Antibody edits against a Nitrospirota peptidase domain protein

The starting design is an antibody Fv modelled against the strands and loops of its target, a Peptidase S24/S26A/S26B/S26C domain-containing protein from Nitrospirota. All structures and binding changes here are computed, not measured in the lab.

Starting design: VH: EVKLVESGGDLVKPGGSLKLSCAASGFTFSDYYMSWVRQTPDKRLEWVATINPNGGNTYYPDSVKGRFTISRDNAKNTLYLQMSSLKSEDTAMYYCARLQKSIRHPMDYWGQGTTVTVSS VL: DIELTQSPSSLTVTAGEKVTMSCKSSQSLSHKYYDGGYLTWYQQKPGQPPKLLIYWTDRRYSGVPDRFTGSGSGRDFTLTISSVQAEDLAVYYCQNHLKLPWTFGAGTKLELK

Target: MLLRTPPIKPERLGKANYFALRVRGDSMIGAGINEDDHVIVQQQETARNGDIVVALLGDETTVKFLRISGKELFLEAANPAYPPIPFTAKAHEPKILGRVVGLYRSIP

Computed backbone of the complex, before any changes:
Amino acid sequence: MLLRTPPIKPERLGKANYFALRVRGDSMIGAGINEDDHVIVQQQETARNGDIVVALLGDETTVKFLRISGKELFLEAANPAYPPIPFTAKAHEPKILGRVVGLYRSIP
Amino acid sequence: EVKLVESGGDLVKPGGSLKLSCAASGFTFSDYYMSWVRQTPDKRLEWVATINPNGGNTYYPDSVKGRFTISRDNAKNTLYLQMSSLKSEDTAMYYCARLQKSIRHPMDYWGQGTTVTVSS
Amino acid sequence: DIELTQSPSSLTVTAGEKVTMSCKSSQSLSHKYYDGGYLTWYQQKPGQPPKLLIYWTDRRYSGVPDRFTGSGSGRDFTLTISSVQAEDLAVYYCQNHLKLPWTFGAGTKLELK
Repeated sequence: MLLRTPPIKPERLGKANYFALRVRGDSMIGAGINEDDHVIVQQQETARNGDIVVALLGDETTVKFLRISGKELFLEAANPAYPPIPFTAKAHEPKILGRVVGLYRSIP
Repeated sequence: EVKLVESGGDLVKPGGSLKLSCAASGFTFSDYYMSWVRQTPDKRLEWVATINPNGGNTYYPDSVKGRFTISRDNAKNTLYLQMSSLKSEDTAMYYCARLQKSIRHPMDYWGQGTTVTVSS
Repeated sequence: DIELTQSPSSLTVTAGEKVTMSCKSSQSLSHKYYDGGYLTWYQQKPGQPPKLLIYWTDRRYSGVPDRFTGSGSGRDFTLTISSVQAEDLAVYYCQNHLKLPWTFGAGTKLELK
């Protein structure tokens, strides 16, 4: 049975759809993305090597670098405490939901 | 050709300090995570420290946290390990190692090592 | 911390023989969404630093001969050398790359008769 995290409702801006996600955890601190930041995501199903993407893993979402090296495709954290996750043709293959294009951080 | 050359190993007394260096060549140093790994006299390997490419994030096991500081100078292609409050259990061969950025961060190149001996 | 137990501690074999050595982890080295293992094997020849041999349980690093095969999953991992050569005299270490602190096994020493 799949568990689904409902996405934040997409918001159209220009010719692309955008949404925001609140960051949980510290897997991307090396890229300057901290816990409780909001990432602004352009909705798209593909990305390039080195893009920061939002991807679906089972029923959970994650923010990672997309890495392409030869025949290998994987998601990589900006934190060595988190292992990379390869794309495979198996049940838990990551699915790209969009590319991170901005960052919002509240000033209290 | 990737090369990593460690230096600065010495005999020091307990409580002393020492700074190790690792000169890197043959690759774009500023693109890679770098680590220190030590091998004790009984041949056991122990991870000591890791630093991200720009030097802004550092990682240590509890055994050296607060006593050791990893740093890098990307303009000089050099990795450093500042050690303080040295103990006899810090006696080891210290290796500089490169982490392969595009694969699960395995340490794919290691230097020849430099020996640190902590003894009265 | 993840503890890795390697067995046997040493092996003495004749060139051409098949060798199998074990690495057992105190915790699963699998990710929730990737059922392979985050286990690395290194080879350390006498007087040399360790060299990367196998990563992600079963992937050979560039230049590693086909006689080296990694396998396993979960907590149990194996390195196999299908036909041992004279240059394979070394200590073999496994390493956890799932999470920090990255930990190593105590090694398996391979000797030739």

Numbering runs sequentially along each chain, and antibody residues are marked heavy or light. Heavy Y33, heavy Y59 and light W102 gather around target P80, while light Y38 and W56 together cover target F74, P83, P84 and P86. Light K32, D35 and R59 form salt bridges with target E60, K90 and E72, respectively.

Mutant 1. Light Y33 in CDR-L1 rests against target L57 and H92 and hydrogen-bonds to the L57 backbone. What does light Y33->R do? Result: The predicted effect is strongly negative, and no reliable pose emerges. A flexible, charged side chain is probably a poor substitute for a ring lying against leucine.

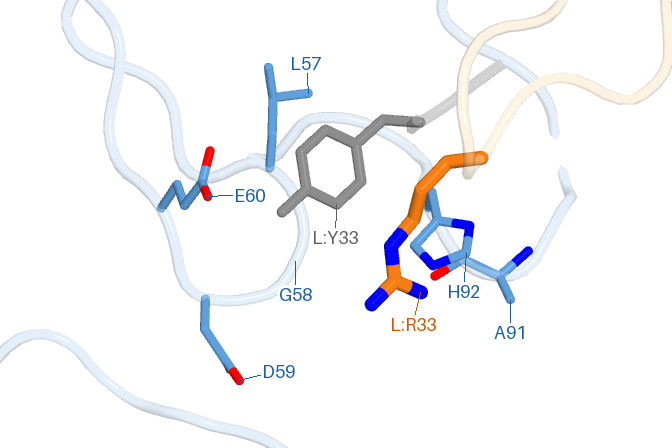
Light Y33->R is laid onto the earlier pose, with the old side chain gray, the new one orange and target residues, including L57, E60 and H92, blue. Only one of the repeated predictions is pictured each time, with dashes for its possible hydrogen bonds; the description keeps to bonds found in a majority of the models.

Mutant 2. Heavy K101 in CDR-H3 only grazes target E76. How does heavy K101->Y fare? Result: The edit is expected to enhance affinity, and this becomes the current lead. The tyrosine lies against target R67, F74 and E76, suggesting that a broad ring suits this strand surface. As the pose shifts, heavy S102, I103 and R104 gain contacts, though heavy Y33 leaves target P80.

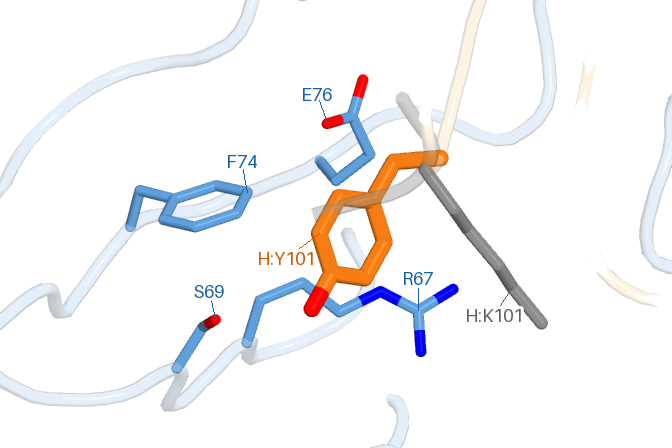
Heavy K101->Y is shown with target R67, S69, F74 and E76.

Mutant 3. Heavy I103 in CDR-H3 now touches target P80. What follows from heavy I103->T? Result: It is computed to be highly unfavorable, with no dependable placement of the antibody. In the loop as it stands, smaller, more polar threonine may fail to replace the nonpolar contact.

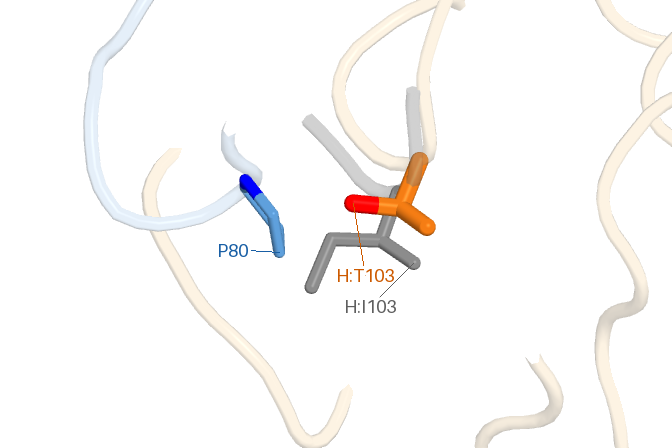
Heavy I103->T is shown with target P80.

Mutant 4. Heavy S102 and H105 hydrogen-bond to target E76, and the histidine also meets target F74 and P84. Light Y38 covers target P83 and P84, bonding to the latter's backbone. What about heavy S102->Y/heavy H105->G/light Y38->D? Result: The set is expected to reduce affinity sharply, and the pose is uncertain. Losing two rings near target P84 may contribute, but no edit can be singled out.

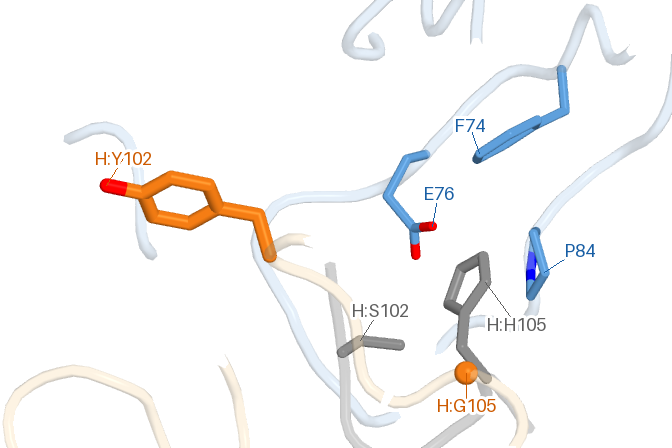
Heavy S102->Y/H105->G is laid onto the earlier pose beside target F74, E76 and P84.

Mutant 5. Heavy N57 in CDR-H2 has no consistent target partner, while heavy I103 meets target P80. How does heavy N57->Y/I103->T compare with the current lead? Result: The predicted effect is negative. In a shifted pose, the tyrosine reaches target I29 and G30, and the threonine meets target R67, F74 and E76, while heavy Y101 loses the last two. The loss is smaller than with threonine alone, so the added ring probably compensates in part.

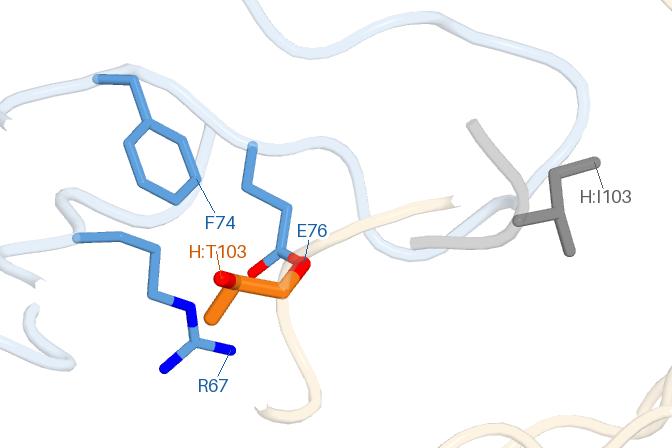
Heavy I103->T appears with target R67, F74 and E76, the old binder laid onto the new pose.

Mutant 6. Heavy D31 in CDR-H1 makes no regular contact, whereas heavy H105 engages target F74, E76 and P84. What happens with heavy D31->S/H105->N? Result: The pair is computed to be very unfavorable and yields no trustworthy pose. This version of CDR-H3 may depend on the histidine's contacts, although the edits are not separated.

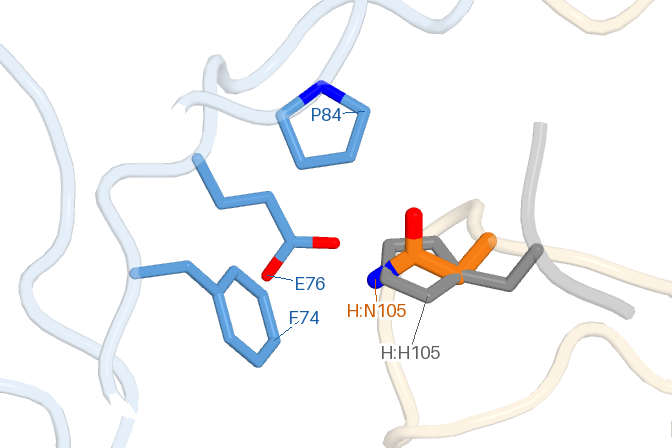
Heavy H105->N is shown with target F74, E76 and P84.

Mutant 7. Light L100 in CDR-L3 has no stable contact in the current lead. Does light L100->M matter? Result: Its predicted effect is strongly negative, leaving the binding mode unresolved. The contacts do not explain this.

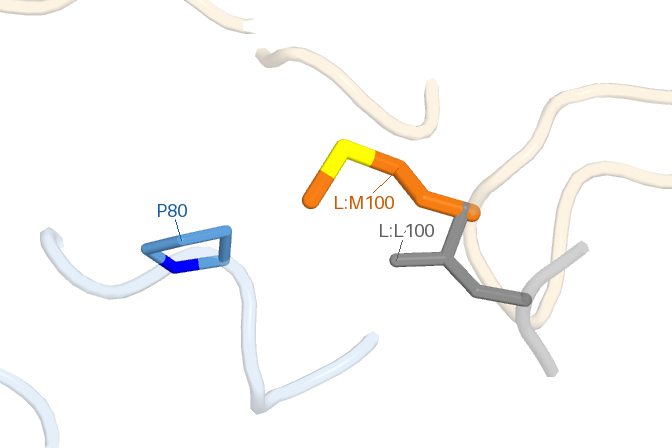
Light L100->M is shown with target P80.

Mutant 8. Heavy S102 and H105 bond to target E76, and light W56 in CDR-L2 spans target E72, F74, P84 and P86. What does heavy S102->Y/heavy H105->W/light W56->Y do? Result: It is expected to reduce affinity. The pose moves, placing heavy Y102 on target S69 and heavy W105 on target N79 and P80, while light Y56 keeps only target F74 and P84. Heavy Y101 loses its strand contacts and heavy R104 nears the like-charged target R67, both plausible costs.

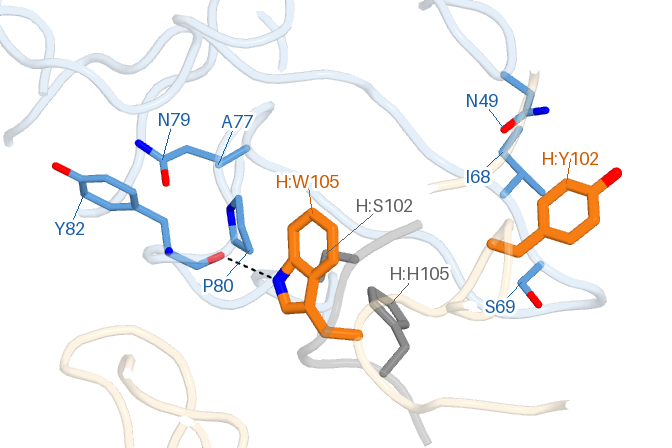
Heavy S102->Y/H105->W is shown with target S69, N79, P80 and Y82.

Mutant 9. Light Y34 in CDR-L1 touches target P86 and T88, and light Y55 in the framework hydrogen-bonds to target E72. How does light Y34->W/Y55->L fare? Result: The combination is computed to be highly unfavorable, with no credible pose. Leucine cannot supply that hydrogen bond and tryptophan may crowd its site, so either could be responsible.

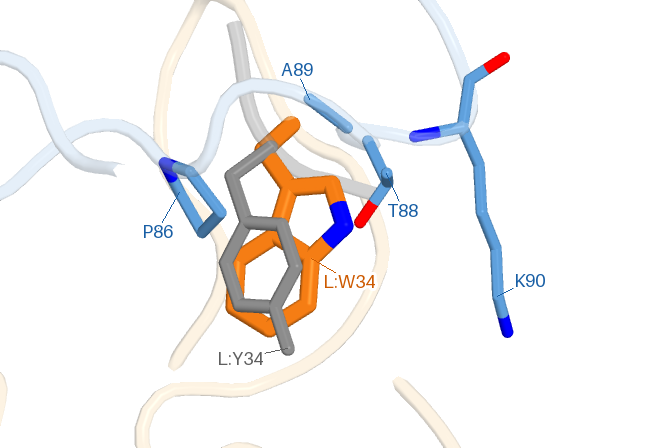
Light Y34->W is shown with target P86, T88 and K90.

Mutant 10. Heavy I103 and R104 lie along the target loop from P80 to P83, and heavy H105 meets target F74, E76 and P84. Light H97 in CDR-L3 has no regular partner. What follows from heavy I103->T/heavy R104->I/heavy H105->N/light H97->A? Result: The predicted effect is positive, and all four edits join the current lead. In a shifted pose, heavy T103 touches target E76 and A77, its backbone bonding to the glutamate, and heavy Y33 regains target P80. The other new residues make no lasting contact. A rearranged CDR-H3 may explain why threonine and asparagine are now accommodated.

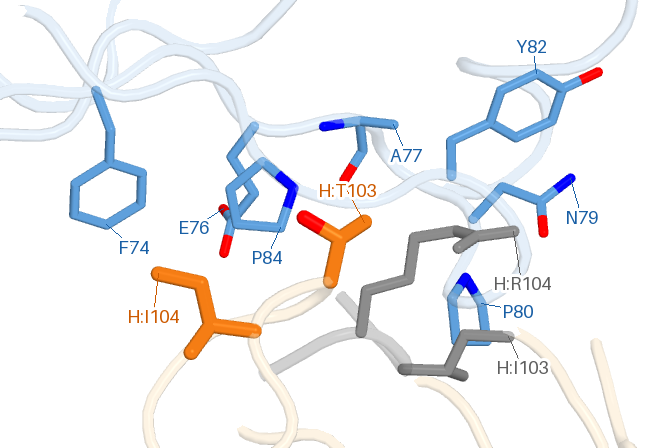
Heavy I103->T/R104->I appears with target E76, A77 and P80, the old binder laid onto the new pose.

Mutant 11. Light R59 in CDR-L2 pairs with target E72. In CDR-L3, light W102 rests on target P80 and light L100 brushes it. What about light R59->Y/L100->V/W102->I? Result: These edits are expected to reduce affinity greatly, and no convincing pose remains. Removing both a salt bridge and a ring against proline is the likely cost.

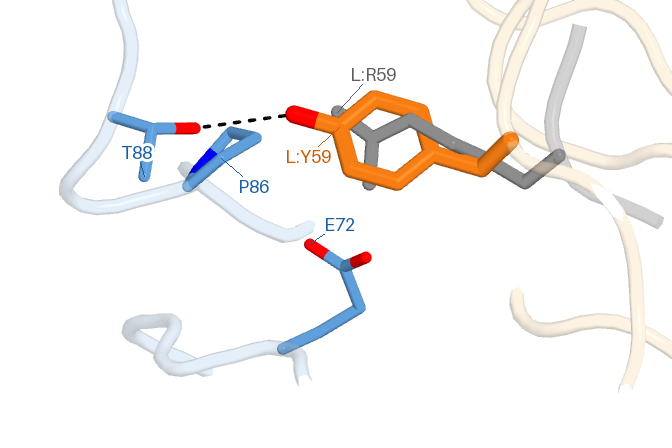
Light R59->Y is shown with target E72, P86 and T88.

Mutant 12. Light Y38 in CDR-L1 still covers target P83 and P84 and bonds to the P84 backbone. What does light Y38->G do? Result: It is computed to be strongly unfavorable, with no reliable placement. Glycine offers neither ring nor hydroxyl, so both packing and hydrogen bond are presumably lost.

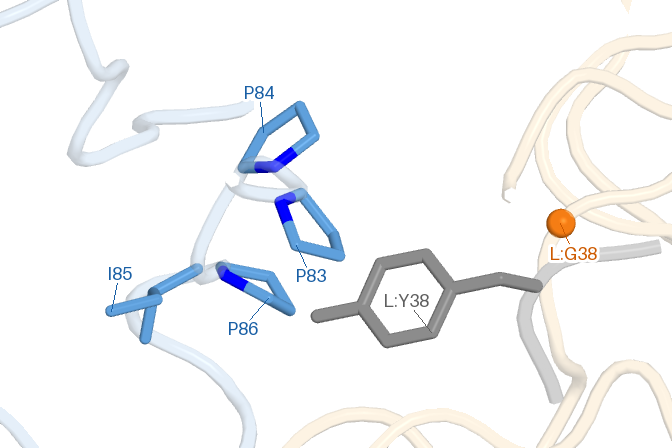
Light Y38->G is shown with target P83, P84, I85 and P86.

Mutant 13. Heavy T103 meets target E76 and A77, light Y38 covers target P83 and P84, and light L100 skims target P80. How does heavy T103->V/light Y38->I/light L100->F compare? Result: The predicted effect is very negative, and the pose is unresolved. Given mutant 12, losing the tyrosine could suffice, though the other edits may contribute.

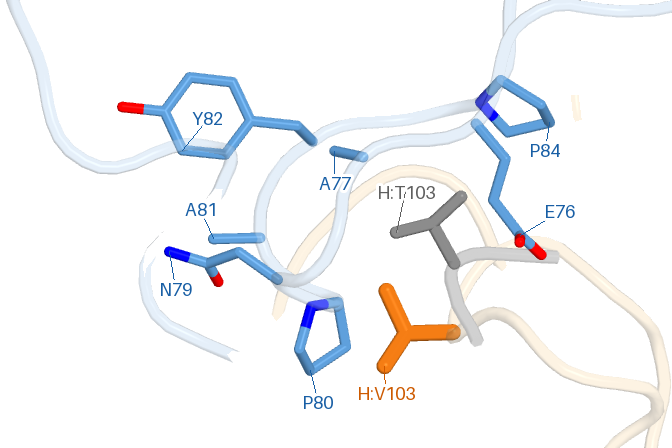
Heavy T103->V is laid onto the earlier pose beside target E76, A77 and P80.

Mutant 14. Heavy Y59 in CDR-H2 touches target P80. Light Y33 contacts target L57, E60, I85 and H92, light G36 grazes target K90, and light L98 meets target P83. What happens with heavy Y59->F/light Y33->T/light G36->L/light L98->W? Result: The set is expected to reduce affinity substantially. Heavy F59 and light W98 keep their proline contacts and light L36 reaches target P86, but light T33 retains only a backbone hydrogen bond to target H92. As in mutant 1, the missing ring is a plausible cause.

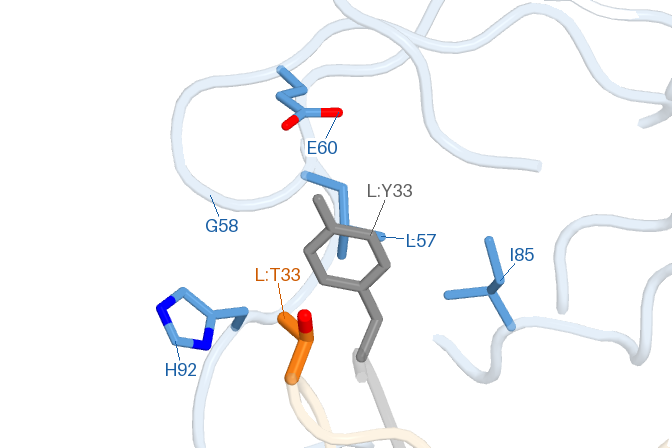
Light Y33->T is shown with target L57, E60, I85 and H92.

Mutant 15. Heavy N57 now brushes target I29 and G30, and light L100 scarcely reaches target P80. What does heavy N57->Y/light L100->M do? Result: The pair is computed to be favorable and enters the current lead. The tyrosine settles against target I29 and G30, while the methionine only skims target P80 and A81. Fuller coverage by the ring is the likelier benefit, consistent with mutant 5, but neither edit is isolated here. Why methionine is now tolerated is unclear.

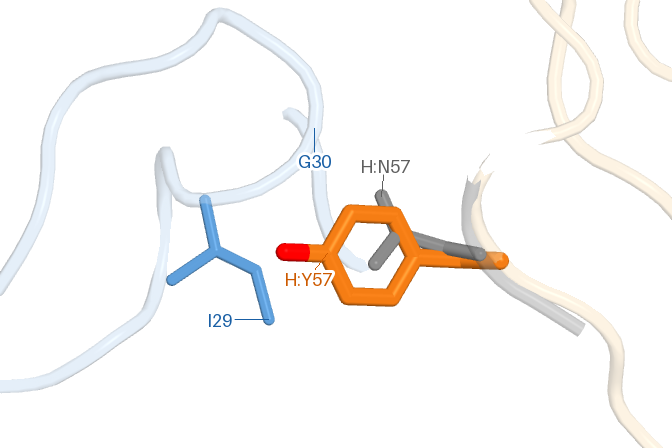
Heavy N57->Y is shown with target I29 and G30.

Mutant 16. Heavy P106 in CDR-H3 has no consistent target contact. How does heavy P106->A fare? Result: The predicted effect is strongly negative. Alanine makes no lasting contact either. Heavy Y101 gains target E76 and A77, but backbone hydrogen bonds from heavy S102 to target E76 and from light Y33 to target H92 disappear. The proline may support the loop's shape in this setting.

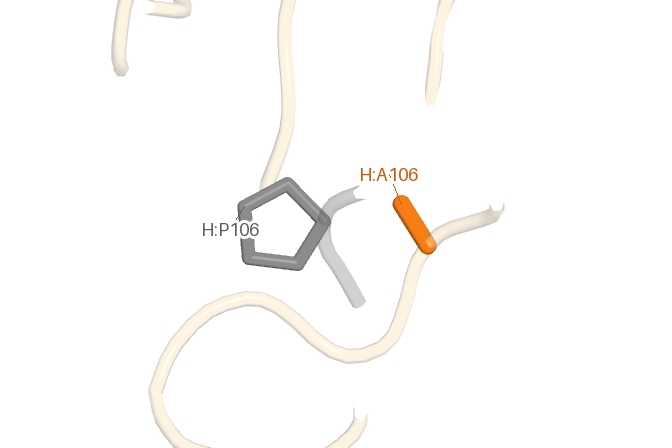
Heavy P106->A is shown with no target residue close enough to draw.

Mutant 17. Heavy N54 in CDR-H2, heavy P106 in CDR-H3 and light G37 in CDR-L1 all lack regular target partners. What follows from heavy N54->S/heavy P106->A/light G37->A? Result: Together they are expected to enhance affinity, and all are kept. None of the new residues engages the target steadily, but the pose shifts, with heavy Y59 bonding to target N79 and heavy Y101 meeting target E76. One or both companion edits offset the cost seen in mutant 16, perhaps through loop shape.

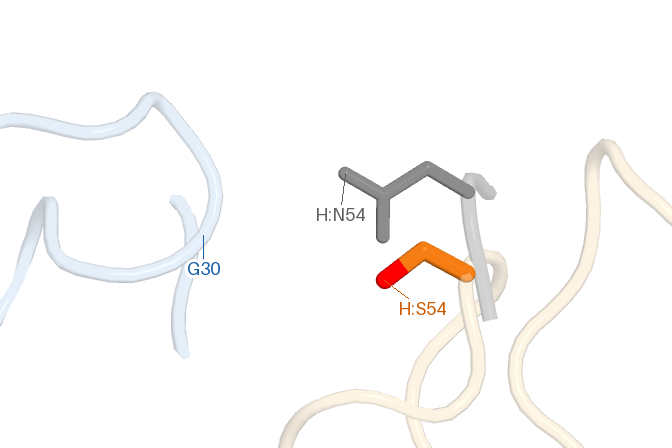
Heavy N54->S is shown with target G30.

Mutant 17 is the best design overall, with a confidently modelled interface and a large positive predicted effect relative to the start. It carries heavy N54->S/N57->Y/K101->Y/I103->T/R104->I/H105->N/P106->A and light G37->A/H97->A/L100->M.

Final design: VH: EVKLVESGGDLVKPGGSLKLSCAASGFTFSDYYMSWVRQTPDKRLEWVATINPSGGYTYYPDSVKGRFTISRDNAKNTLYLQMSSLKSEDTAMYYCARLQYSTINAMDYWGQGTTVTVSS VL: DIELTQSPSSLTVTAGEKVTMSCKSSQSLSHKYYDGAYLTWYQQKPGQPPKLLIYWTDRRYSGVPDRFTGSGSGRDFTLTISSVQAEDLAVYYCQNALKMPWTFGAGTKLELK

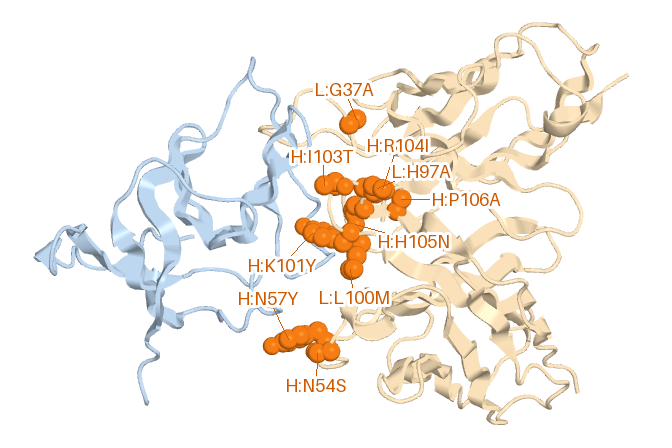
The whole final complex shows the target in pale blue and the binder in pale orange, with side chains that differ from the start as orange spheres.

For this target, the predictions favor aromatic rings over the proline-rich stretch from P80 to P86. Heavy Y33, heavy Y59 and light W102 surround target P80, while heavy Y101 and light Y34, Y38 and W56 cover the other prolines. At the edges, they favor tyrosine at light 33 against target L57 and at heavy 57 against target I29.

The favored polar contacts come from small residues at heavy 102 and 103 that hydrogen-bond to target E76, and from positive side chains at light 32 and 59 facing target E60 and E72.

The predictions argue against removing the tyrosine at light 33 or 38 and, less directly, against bulk at heavy 102 or the loss of light Y55, R59 or W102. Edits at heavy 103, heavy 106 and light 100 are best judged in combination, since each is computed to be unfavorable alone yet belongs to a favorable set.